Mutating a Minibinder Against a Methylene-Tetrahydrofolate Reductase C-Terminal-Like Domain

The target was a methylene-tetrahydrofolate reductase C-terminal-like domain-containing protein.

Target sequence: MADPALKPGNAAPGAKAASGAYTPAGVSPNRRARRKYTVRLWAVRHSRFLEWFYRRFADAFLLLHPLWKKIGYERVERPITFVERNVKGFLFDCRMCGQCALSSTGMSCPMNCPKQLRNGPCGGVRANGNCEVEPDMPCVWVQAWNGSRNMAYGDAILNVQKPVNQSLRETSSWLRVTAEAAAAREAASKES

Starting binder: DEESEEELRQKKYRLIMRLLHDAHHMRDKEDAKELFREFHEAVDSGDPEALEEFEKKYEEFLQQ

Structure prediction before any mutation:
Amino acid sequence: MADPALKPGNAAPGAKAASGAYTPAGVSPNRRARRKYTVRLWAVRHSRFLEWFYRRFADAFLLLHPLWKKIGYERVERPITFVERNVKGFLFDCRMCGQCALSSTGMSCPMNCPKQLRNGPCGGVRANGNCEVEPDMPCVWVQAWNGSRNMAYGDAILNVQKPVNQSLRETSSWLRVTAEAAAAREAASKES
Amino acid sequence: DEESEEELRQKKYRLIMRLLHDAHHMRDKEDAKELFREFHEAVDSGDPEALEEFEKKYEEFLQQ
């Protein structure tokens, strides 16, 4: 007998067709996400290289701070967000939370957790390491631990992430981190 | 031995989840770093007795 809550007009929110990766409720869909999670797991396996690359990329973005400032951070926001969404969407199934934690969490994005736990896991991992809510998906926090093992700064997994700020959704974390780093550099040079 | 490997895998996942949860609530991050390093070593050894020994040490740490 069918559950009355599952009548044709009451489809469960957050579920995806079998060909798409699971998308948690209230999180932006990632059309590049894959059911097999192959690319996401590849990123975790290569967390050391991606850590190095991401640091070099962040350095380059900071080097370009005068350019971003001259054009206006507001004007570059849309194009940079588009690139960030597509690149991180492909590599990490990024949900554009605006507060990227990848370098702290072993290149495993915690926004892919159905419970969206950014500061440690739930207790519900299955015996095979998969999520209790989405049985076919590897737990993002098990994968964060796996990735942290390989990283030069793997103990960053112990960092406490800032509270989720919903107003930052769909904005560029690359630009925000760059602006903050540039401001910090300017403050430090005034004190010297 | 398939059942022995399954039990070891389950113990590993349980410890991963517990340690990560507790570490985010520890006030002294140096203790958390040391526990994480010891856990990595125990897992990398592949020795079930090393995991058991780590688990006992972790339980003793929590009692302090």

All structures and binding outcomes here were predicted by computer, not measured.

The first candidate carried Tyr13→Met + Met17→Trp + His40→Thr, and its predicted affinity stood below that of the starting design. On the binder's first helix, Tyr13 had lain against target Ala127, Asn128, Gly129 and Val142, and Met17 against Pro121, Val125 and Cys139. His40, on the second helix, had touched target Trp145 and Arg149. No reliable binding arrangement emerged, so the loss could not be traced.

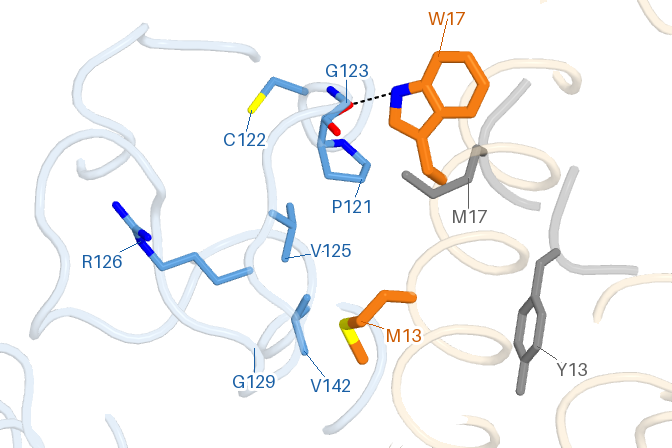
Met17→Trp and Tyr13→Met near target Pro121, Val125 and Val142, with old side chains gray, new ones orange and target residues blue. These views use one predicted model apiece and draw its polar contacts as dashes; some don't hold up in repeat predictions, and the text doesn't count them.

With Glu6→Gln + Arg9→Asp + Phe36→Val, the binder was predicted to hold the target about as firmly, and the starting design stayed. Positions 6 and 9 only grazed target Ala127. The smaller Val36 kept target Trp145 but lost Ile157 and Leu158, while binder Leu20 traded target Trp141 for Trp145.

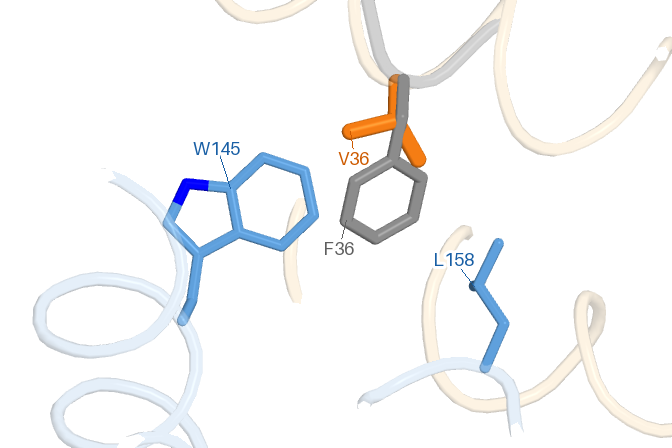
Phe36→Val beside target Trp145 and Leu158, with the old binder superimposed on the new pose.

Gln10→Glu was a neutral change for predicted binding and was not kept. Both similarly shaped side chains rested on target Ala127, which apparently tolerated the added charge.

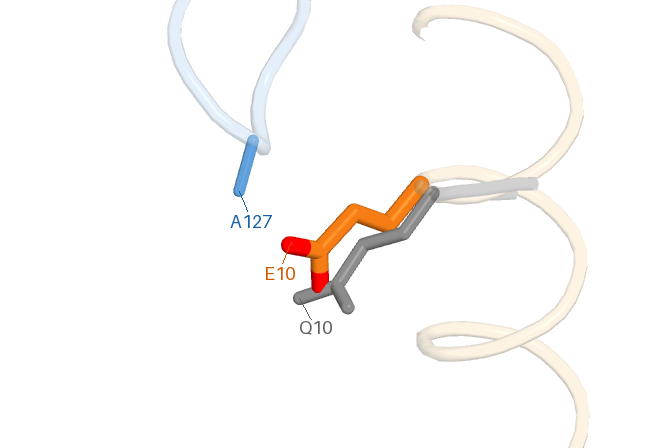
Gln10→Glu beside target Ala127.

Predicted affinity after Glu6→Phe + His21→Trp + Ala23→Glu fell far below that of the running best. Binder Glu6 had had no stable partner, His21 had touched target Pro121, and Ala23 had brushed Leu158. Bulk beside the proline or charge beside the leucine might have interfered, but the model could not place the binder with certainty.

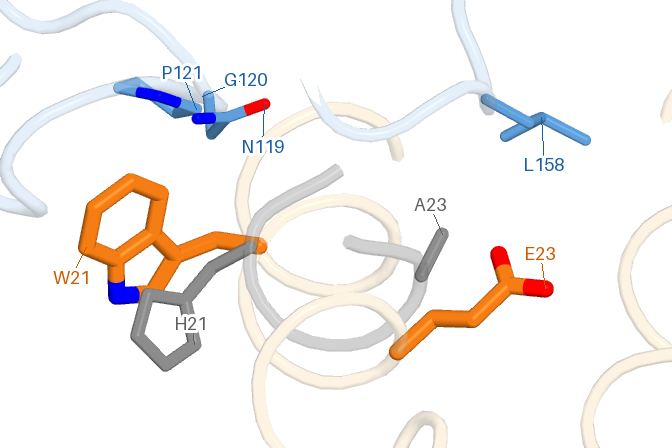
His21→Trp and Ala23→Glu near target Asn119, Gly120, Pro121 and Leu158.

With Phe36→Tyr, the binder was predicted to hold the target far more firmly, and this became the running best. The ring, on the second helix, kept its contacts with target Trp145, Ile157 and Leu158 and added Ser148, Gly154 and Asp155. Hydrogen bonds formed to the Ser148 side chain and the backbones of Ser148 and Gly154. Tyrosine differs from phenylalanine only by a hydroxyl, which probably satisfied polar groups bordering this hydrophobic patch. Elsewhere, binder Arg9 gained a hydrogen bond to the backbone of target Ala127.

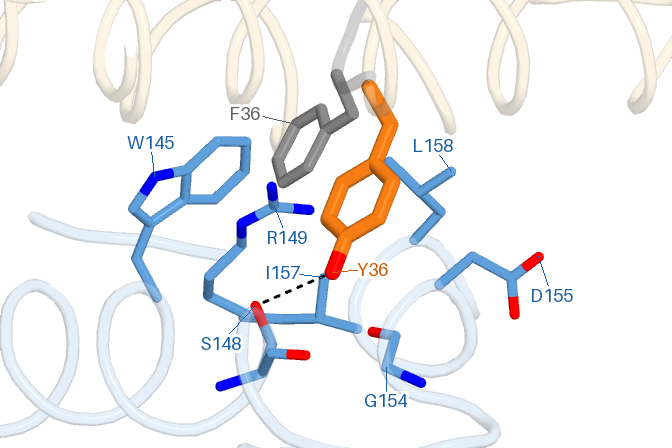
Phe36→Tyr among target Trp145, Ser148, Gly154, Ile157 and Leu158.

Introduced into the Tyr36 binder, Gln10→Asp + Met17→His + Leu20→Glu was a large setback for predicted binding. Gln10 had touched target Ala127, Met17 had touched Pro121, and Leu20 had nestled among Gly120, Trp141, Trp145 and Ile157. Burying a carboxylate in such nonpolar surroundings is usually costly, but with three mutations and no trustworthy pose, that explanation remained a guess.

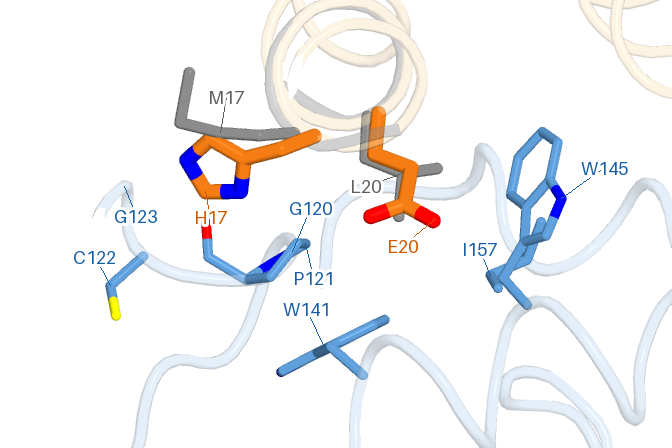
Leu20→Glu and Met17→His near target Pro121, Trp141, Trp145 and Ile157, with the variant overlaid on the earlier design's pose.

Expected affinity after His25→Tyr stood about level with that of the running best, which was retained. Neither ring at this first-helix position made lasting contact with the target.

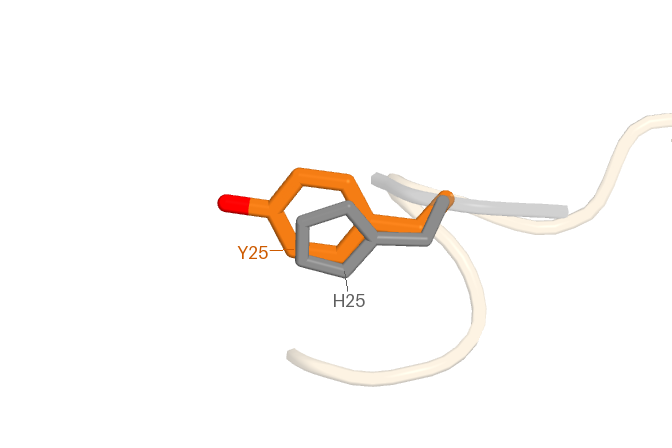
His25→Tyr, with no target residue near enough to draw.

With Tyr13→Met + Met17→Gln + Phe39→Ile, the modelled binder held the target much less firmly. Tyr13 had spanned target Val125, Ala127, Gly129 and Val142, whereas methionine reached only Val142. Gln17 still met target Pro121, and Ile39 still met Trp145, but binder Ile16 and His21 lost their contacts with Pro121. Losing the broad ring at position 13 plausibly contributed, though it was not tested alone.

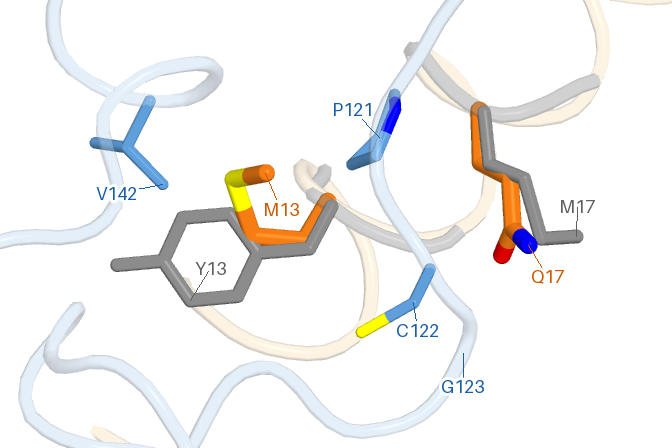
Tyr13→Met and Met17→Gln near target Pro121 and Val142, with the old binder superimposed on the new pose.

Leu19→Ala was a major setback for computed binding. This first-helix leucine had leaned on target Trp145, and the shortened variant had no dependable pose. Leucine may have supported the binder's own helix packing as well as the interface, though the contacts could not establish this.

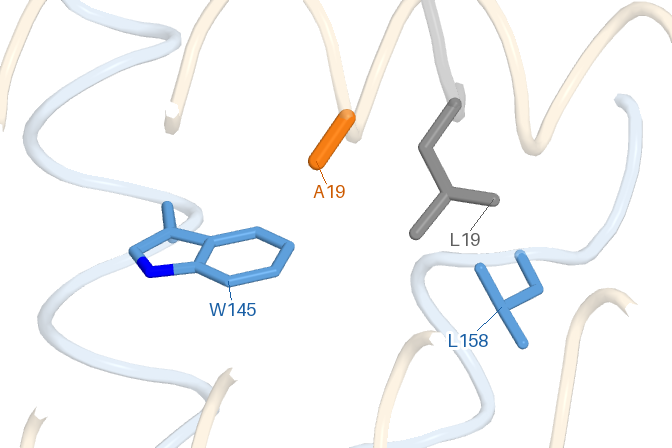
Leu19→Ala near target Trp145 and Leu158.

Predicted affinity after Glu6→Trp + Ile16→Leu + Lys33→Arg stood far below that of the running best. Trp6 settled on target Ala127, Leu16 kept Pro121 and Trp145, and Arg33 formed a salt bridge with Asp155. However, binder Leu19 and Leu20 lost target Trp145 as Lys12 and Val43 gained it, and Tyr36 lost its bond to the Ser148 backbone. These mixed changes did not clearly explain so large a drop.

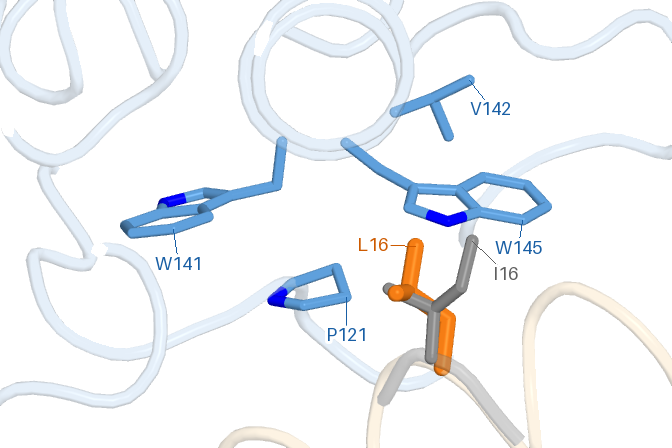
Ile16→Leu among target Pro121, Trp141, Val142 and Trp145.

With Glu6→Val + Tyr13→Pro + Asp44→Glu, the binder was expected to hold the target less firmly. Its pose shifted, leaving Val6 grazing target Ser19, while Glu44 preserved the salt bridge to target Arg149. Pro13 kept target Val125 and Gly129 but lost Ala127 and Val142. Proline lacks the backbone hydrogen a helix needs, so distortion may have compounded the loss of the aromatic ring.

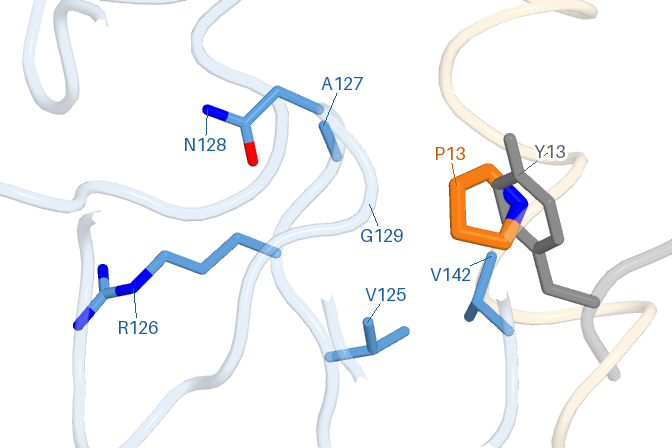
Tyr13→Pro beside target Val125 to Gly129 and Val142.

Ile16→Leu + His24→Arg + His40→Asn was an improvement for predicted binding, and all three were carried forward with Tyr36. In the running best, His24 had touched only target Val160. Arg24 lay against Trp141, Leu158, Asn159 and Val160 and hydrogen-bonded to the backbones of Asn119, Ile157 and Asn159. Its long arm and multiple donors seemed well suited to exposed carbonyls. Asn40 exchanged packing on target Trp145 and Arg149 for a hydrogen bond to Trp145, and Leu16 kept Trp145 but left Pro121. Arg24 changed the contacts most, but no mutation could be credited individually.

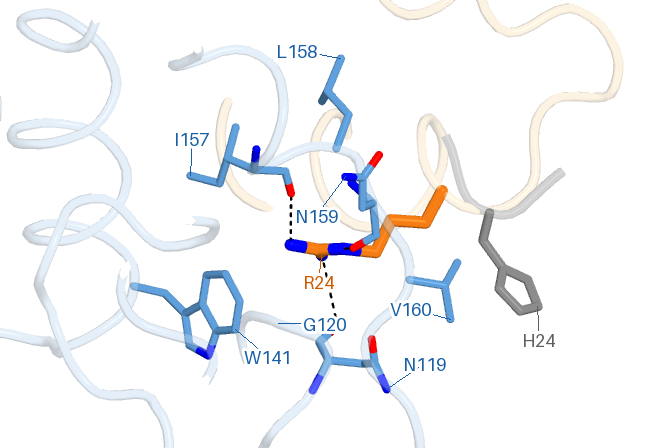
His24→Arg among target Asn119, Trp141 and Ile157 to Val160.

Computed affinity after Glu38→Gln stood roughly level with that of the running best, so Glu38 stayed. Neither side chain at this second-helix position consistently reached the target, which probably made the charge unimportant.

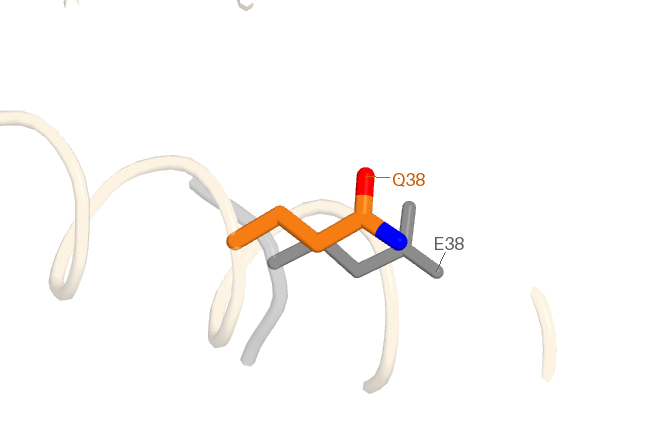
Glu38→Gln, with no target residue close enough to show.

With Tyr36→Asn, the binder was predicted to hold the target less firmly. Tyrosine had covered target Trp145, Ile157 and Leu158 and bonded to Ser148, while asparagine merely skimmed Trp145 and Asp155. Polarity alone seemed insufficient: the site apparently rewarded a polar tip carried on a long, hydrophobic ring.

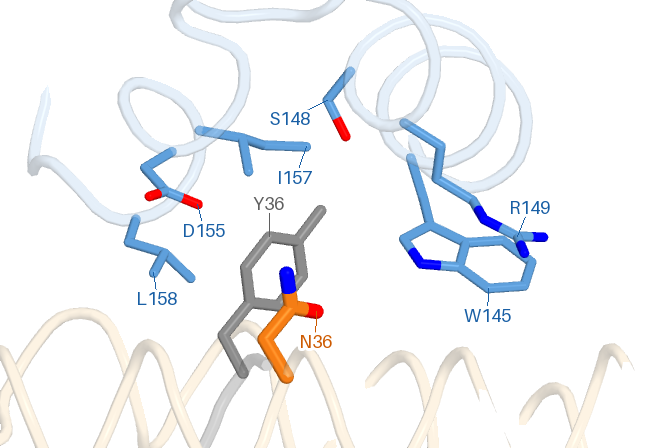
Tyr36→Asn near target Trp145, Ser148, Asp155, Ile157 and Leu158.

Gln10→Arg + Tyr13→Gln + Asn40→Arg was a large setback for modelled binding. Arg10 still touched target Ala127 but lacked glutamine's bond to its backbone. Gln13 replaced tyrosine's broad packing with hydrogen bonds to the backbones of target Arg126 and Gly129. Arg40 lost the bond to target Trp145 and lay against the like-charged Arg149. Any of these could have contributed.

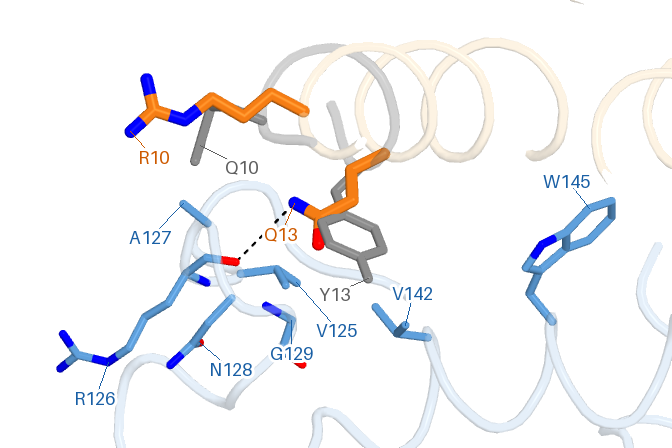
Tyr13→Gln and Gln10→Arg near target Val125 to Gly129 and Val142.

The best design overall carried Ile16→Leu + His24→Arg + Phe36→Tyr + His40→Asn. It had a confidently modelled interface and was predicted to bind far better than the start.

Final binder: DEESEEELRQKKYRLLMRLLHDARHMRDKEDAKELYREFNEAVDSGDPEALEEFEKKYEEFLQQ

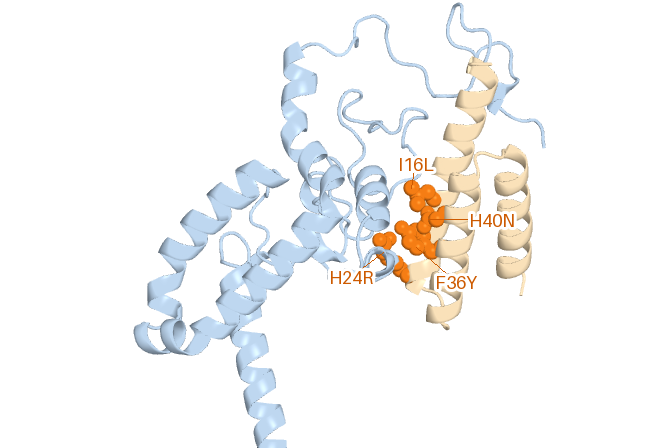
The whole final complex, with the target pale blue, the binder pale orange and side chains differing from the start as orange spheres.

The predictions favored a binder that surrounded target Trp145 with largely hydrophobic side chains, here Leu16, Tyr36, Phe39 and Val43, and covered target Pro121 with Met17 and Leu20. The clearest preference was for tyrosine at binder position 36, combining packing with a hydrogen bond to target Ser148. Leucine was preferred over alanine at position 19, although it no longer contacted the target in the final design. With less direct evidence, the predictions favored a broad ring at 13 against the target's Val125 to Gly129 loop, a long hydrogen-bond donor at 24, and asparagine at 40. Binder Asp44 supplied a negative partner for target Arg149, while positions 25 and 38 tolerated the changes tried.

The predictions argued against shortening Leu19 or Tyr36. Replacing Tyr13, putting a charge at 20, enlarging 21 and placing arginine at 40 also looked best avoided, though each was tested only alongside other mutations.